Reading the interface of a minibinder for FliW

The target is FliW, a flagellar assembly factor from Syntrophus aciditrophicus. Its site combines a strand edge available for backbone hydrogen bonding with nonpolar patches bordered by polar loops. Nothing here rests on measurement: every structure and effect is predicted.

Target sequence: MKISTTRFGMIEISESDIILMRRGILGFEESKKYALLYQDVKNPFLWFQSLDDGATAFVVIDPFLLQPYYQPELNDDTLEKLEIDNPEDVALMVIVSIRSNPVLLTANLRAPIVINAAKKKACQVVLEDSRFPIRYDILKNREFLLGGHCYEISATAP

Starting binder, 63 residues: GPKAEVVVAGNKPEGIGELRRQLRKLIEEKLKEYPNPDDPDVIAEVFREVMIEQALEVLKVMQ

Here is the predicted structure of the unmutated complex.
Amino acid sequence: MKISTTRFGMIEISESDIILMRRGILGFEESKKYALLYQDVKNPFLWFQSLDDGATAFVVIDPFLLQPYYQPELNDDTLEKLEIDNPEDVALMVIVSIRSNPVLLTANLRAPIVINAAKKKACQVVLEDSRFPIRYDILKNREFLLGGHCYEISATAP
Amino acid sequence: GPKAEVVVAGNKPEGIGELRRQLRKLIEEKLKEYPNPDDPDVIAEVFREVMIEQALEVLKVMQ
């Protein structure tokens, strides 16, 4: 599949990499087909690019990079709608807001995009637990220190 | 042409695992600039610096 995008020009997406939204992003429910894109492998921010509208894309990040113990409860309707057979097939992404002057980075930890990576189906899920923040301040993150392996670089014992 | 490539959202760690590994590498390189790279306060500051740098690169693409 080839699509013209506002930010990346013409891109080619193989059929197996198309992610089908079963419950769309709030305010963008007409966009059903997406792909995850990166520009630079060193950059943890990804683009969740609509394939139905080349002008629509969201900056996303794996919430595990921010909070290694991020474990939202997924209800049975979500599990059934995404046809999740194996928990290991679940990937989570959260939408990030980026502003400058000063730099402000926030992540919506209350409304993850839940992806069945095996079946390439996804939903945006609004979590019922209001303790998950909508505007999590990435720059005040200290939970990265609790994740175990990433920061315990060459000095970490098993 | 444009430099966007597909992340394989398949079984970890083929796509996302590589991105996580590269973030770790960026943090490791920055930590070398500090005398106490194992200090949690130093690690938190380096994480902040890396996230700002990477976010500014994303802003260059945003129109």

The binder begins with an extended loop that runs beside FliW's L36 to Y38. Helix 1 then crosses the target's V41, L46 and L65, and helix 2 covers its F45, W47 and I98. Each step alters the current lead, the best design so far.

Step 1 is L19->K + E28->L, and against the starting design its predicted binding is about equivalent. In helix 1, the lysine trades leucine's nonpolar contacts with FliW's V41 and L46 for hydrogen bonds to the target backbone at V41 and N43, while the new leucine reaches FliW's I153. Gains and losses may cancel, and the starting design remains the current lead.

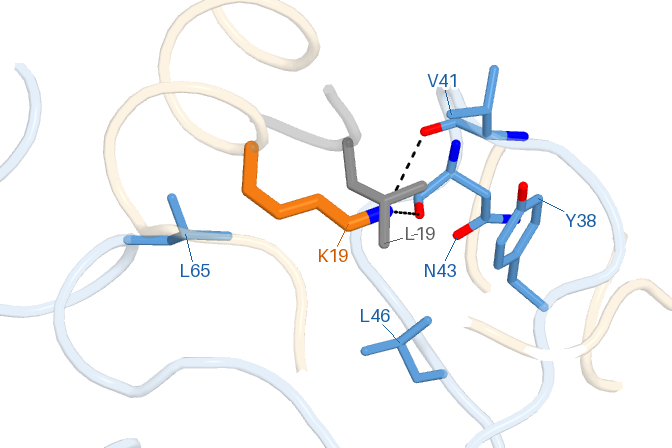
L19->K with the old side chain in gray, the new one in orange, and target residues including V41, N43 and L46 in blue. Here and below, any dashes link polar atoms that lie close in one sampled model; the description keeps to bonds found in a majority of the models.

In step 2, E5->R slightly boosts predicted binding. This loop position keeps its backbone pairing with FliW's Y38 but loses the glutamate's additional hydrogen bond to it. Elsewhere, the binder's R24 gains a hydrogen bond to the target's L145 backbone. The local contacts do not explain the gain. The variant becomes the current lead.

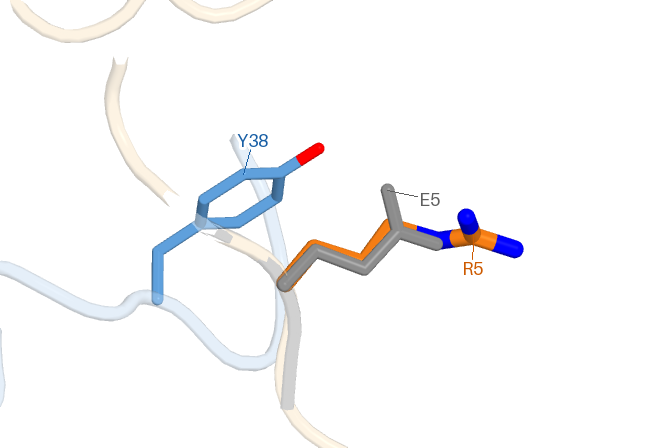
E5->R beside the target's Y38.

As a result of R5->E + K12->I in step 3, modelled affinity increases. Lysine 12, in helix 1, had no lasting partner, whereas isoleucine rests against FliW's L36 and K120. The binder shifts, and its V7 takes over the backbone pairing with the target's Y38 from position 5. Because the glutamate is restored, only K12->I separates this design from the start, so it earns the credit. A branched nonpolar side chain probably suits the target's leucine and the hydrocarbon stem of its lysine better than another positive charge does. This design is carried forward.

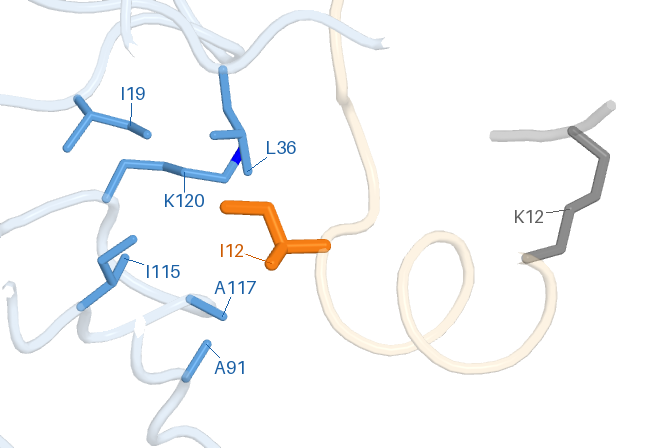
K12->I near the target's L36, A117 and K120, with the old binder laid onto the new pose.

The R24->I + V58->Y variant of step 4 is expected to be less able to bind FliW. In helix 1, the isoleucine finds the target's L145 and L146. In helix 2, valine 58 sat among FliW's F45, W47, V59 and I98; tyrosine loses I98, spreads toward Q39 and N43, and hydrogen bonds to the F45 backbone. The ring may be too bulky here, though either change could be responsible. Neither is kept.

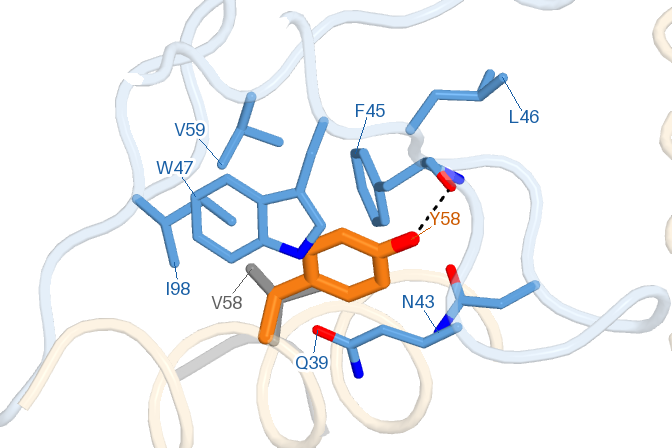
V58->Y among the target's F45, W47, V59 and I98.

Step 5 compares Q54->K with the current lead, and the prediction is roughly a tie. In helix 2, lysine gives up glutamine's side-chain hydrogen bond to FliW's N43, but keeps the backbone one and still lies along the target's N43, P44 and F45. The amide therefore seems dispensable. The current lead stands.

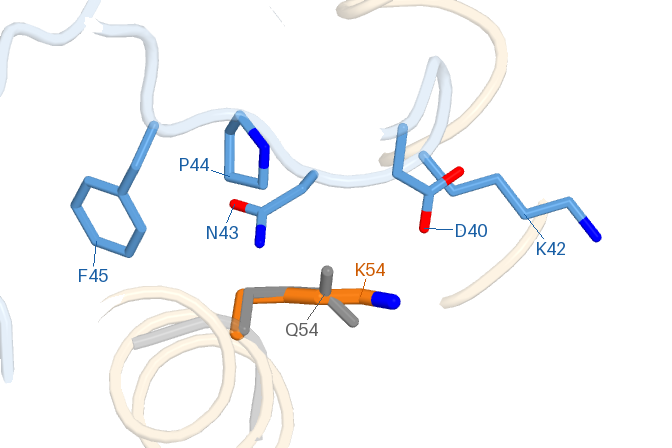
Q54->K beside the target's N43, P44 and F45.

In step 6, V6->M + Q22->I reduces computed binding. The loop methionine retains valine's contacts with FliW's F8, L37 and Y38 and extends to Q39 and W47. In helix 1, isoleucine meets the target's V41 and K42, as glutamine did. Meanwhile the binder's L19 and L23 lose touch with FliW's P44, so the pair may unsettle how that helix sits. Both changes are dropped.

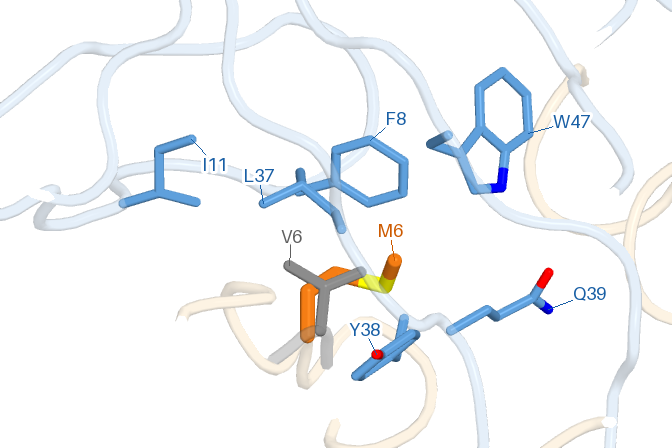
V6->M among the target's F8, L37, Y38, Q39 and W47.

With A9->L + Q54->K in step 7, predicted affinity increases slightly. Loop position 9 keeps its backbone pairing with FliW's L36 and its contact with Y38, and the longer leucine also reaches the target's L46. Since Q54->K alone was neutral on the same design, the leucine is the likely contributor, perhaps by covering more nonpolar surface. Both changes enter the current lead.

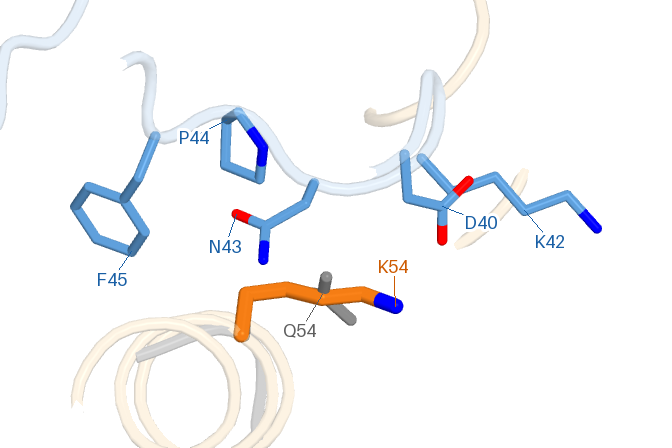
Q54->K near the target's D40, K42, N43, P44 and F45.

Step 8's variant, L9->I + V61->L, is expected to bind about as well as the current lead. Isoleucine preserves the backbone pairing and the contacts with FliW's L36, Y38 and L46. Near the end of helix 2, leucine stays against the target's F8 and W47, and its backbone gains a hydrogen bond to R7. Both spots appear to tolerate a similar aliphatic residue, but the changes are not adopted.

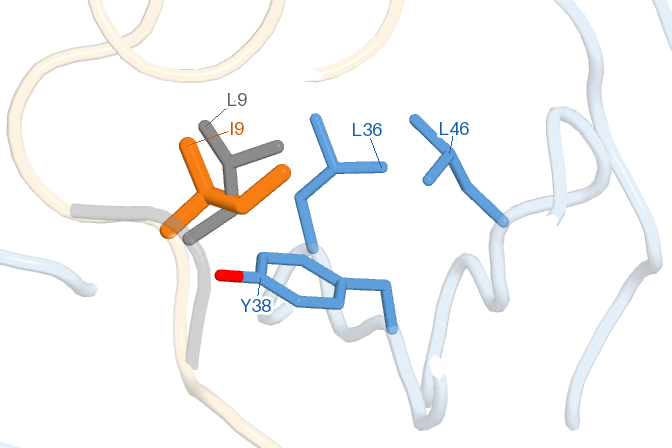
L9->I beside the target's L36, Y38 and L46.

Step 9 sets R20->F + V58->W against the current lead, and predicted binding is worse. In helix 1, phenylalanine keeps contact with FliW's F64 and L65 and adds H149 and C150, but cannot form arginine's salt bridge to the target's D62. Tryptophan keeps valine's partners and adds FliW's V96, while the binder's nearby A55 loses the target's I98. The missing charge pair, crowding at position 58, or both could be the cause. The variant is set aside.

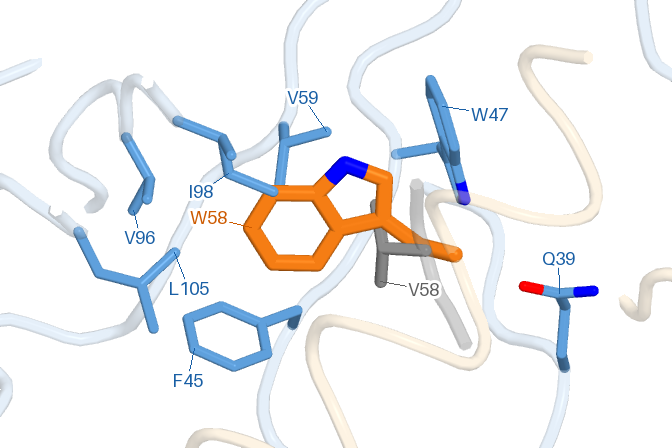
V58->W among the target's F45, W47, V59, V96 and I98.

In step 10, A44->M does not appreciably alter modelled binding. This helix 2 position moves from touching FliW's R142 to touching its L145 and C150, and the salt bridge between the binder's D41 and the target's R142 disappears. The new nonpolar contact may merely offset that loss, and alanine stays.

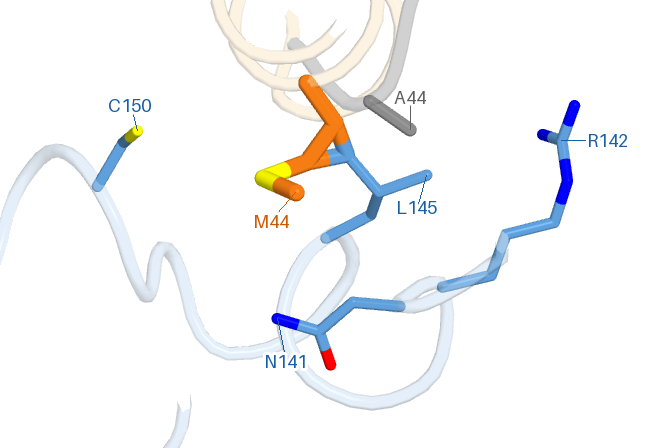
A44->M near the target's N141, R142, L145 and C150.

After P13->K in step 11, computed affinity holds. Early in helix 1, lysine keeps proline's contact with FliW's A117 and adds a hydrogen bond to the target's V90 backbone. Such a bond may be worth little when it ties down a flexible side chain that water already solvates well. The current lead is unchanged.

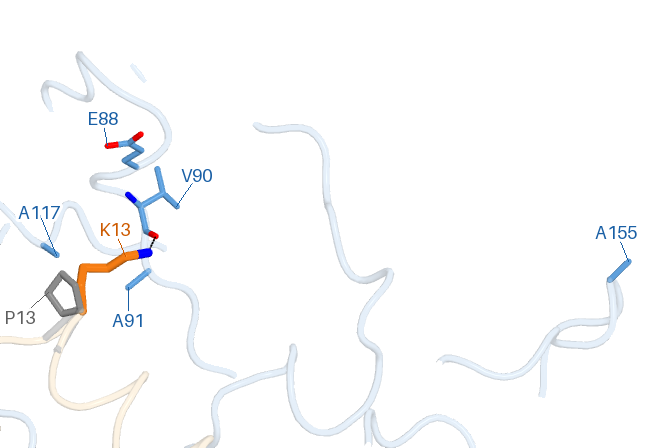
P13->K near the target's V90 and A117.

The V8->K + R21->K variant of step 12 is predicted to be less able to bind. In the loop, lysine forms a salt bridge with FliW's D17 but abandons valine's contacts with the target's I13 and L37, and neighbouring loop contacts rearrange. Position 21, in helix 1, has no persistent partner either way. That casts suspicion on position 8, where a charge pair may be a poor substitute for nonpolar contact, although the change is not tested alone. Neither is retained.

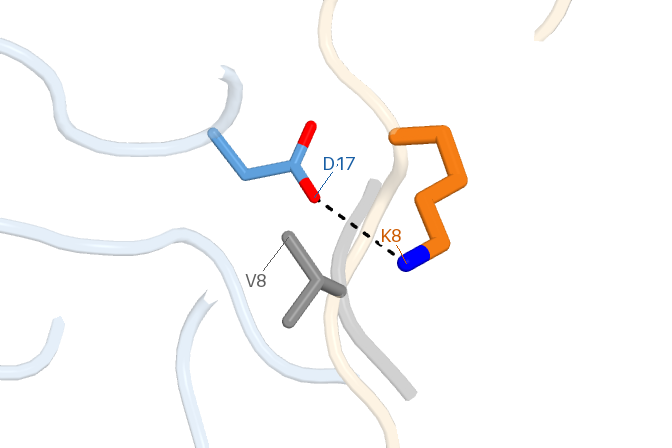
V8->K beside the target's D17, with the old binder laid onto the new pose.

Step 13 is V7->W, which comes out about equivalent to the current lead in the prediction. Both residues touch FliW's Y38 and pair with its backbone, and the large ring finds no new partner. This loop position seems to work mainly through its main chain. Valine remains.

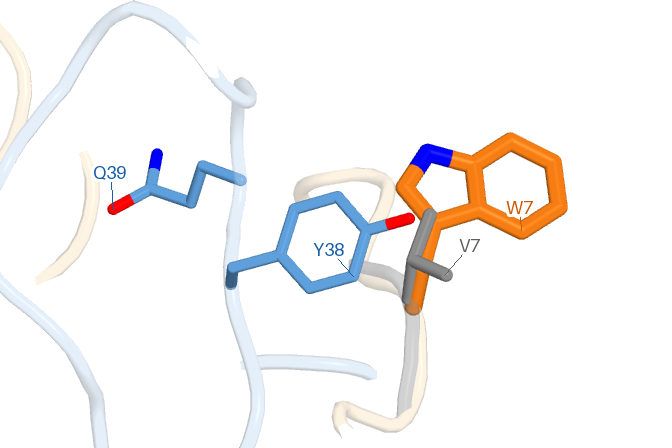
V7->W beside the target's Y38 and Q39.

In step 14, L19->K + L59->S leaves predicted binding about the same. The helix 1 lysine keeps contact with FliW's L46, exchanges V41 for Y38, and hydrogen bonds to the target backbone at D40 and N43. In helix 2, serine only grazes FliW's I98, where leucine made firm contact. As in step 1, lysine may compensate by pairing a hydrocarbon stem with a polar tip. Neither change is taken up.

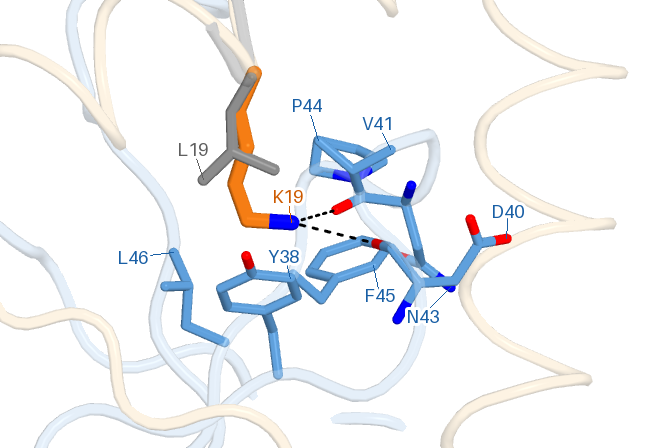
L19->K among the target's Y38, D40, N43 and L46.

The best design overall is the one from step 7, which carries A9->L + K12->I + Q54->K. It is predicted to bind far better than the start, and its interface is modelled with confidence.

Final binder: GPKAEVVVLGNIPEGIGELRRQLRKLIEEKLKEYPNPDDPDVIAEVFREVMIEKALEVLKVMQ

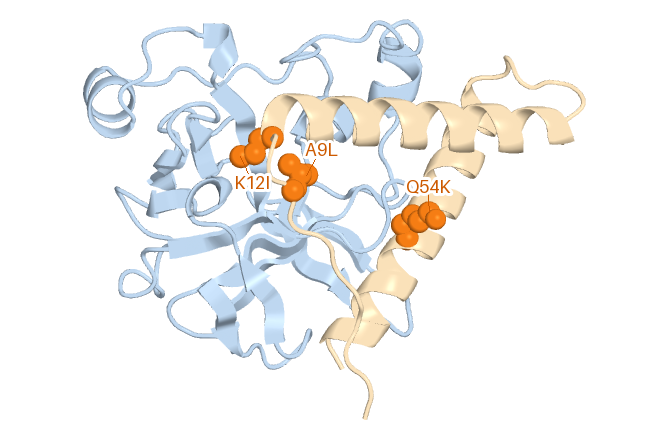
The final complex, with FliW in pale blue, the binder in pale orange, and side chains that differ from the start as orange spheres.

Against FliW, the predictions favor a binder loop whose backbone pairs with the target's Y38 and L36 through positions 7 and 9, supported by medium-sized aliphatic side chains. Isoleucine at binder position 12 is the clearest gain, followed by leucine at 9, where isoleucine also seems to serve. In helix 2, the favored design sets V58, V61 and M62 against the target's W47, and M51 and A55 against its F45, although M51, A55 and M62 are never varied. Binder positions 7, 13, 44 and 54 each accept the replacement tried, and 19 appears to accept lysine.

The predictions also favor keeping the binder's valines at 6, 8 and 58, and its R20 opposite FliW's D62. A longer side chain at 6, a positive charge at 8, a large aromatic at 58 and loss of that salt bridge look best avoided, with the caution that each is seen only alongside another change. Touching more of FliW does not by itself improve predicted binding; the modelled preference is for nonpolar side chains sized to the space available.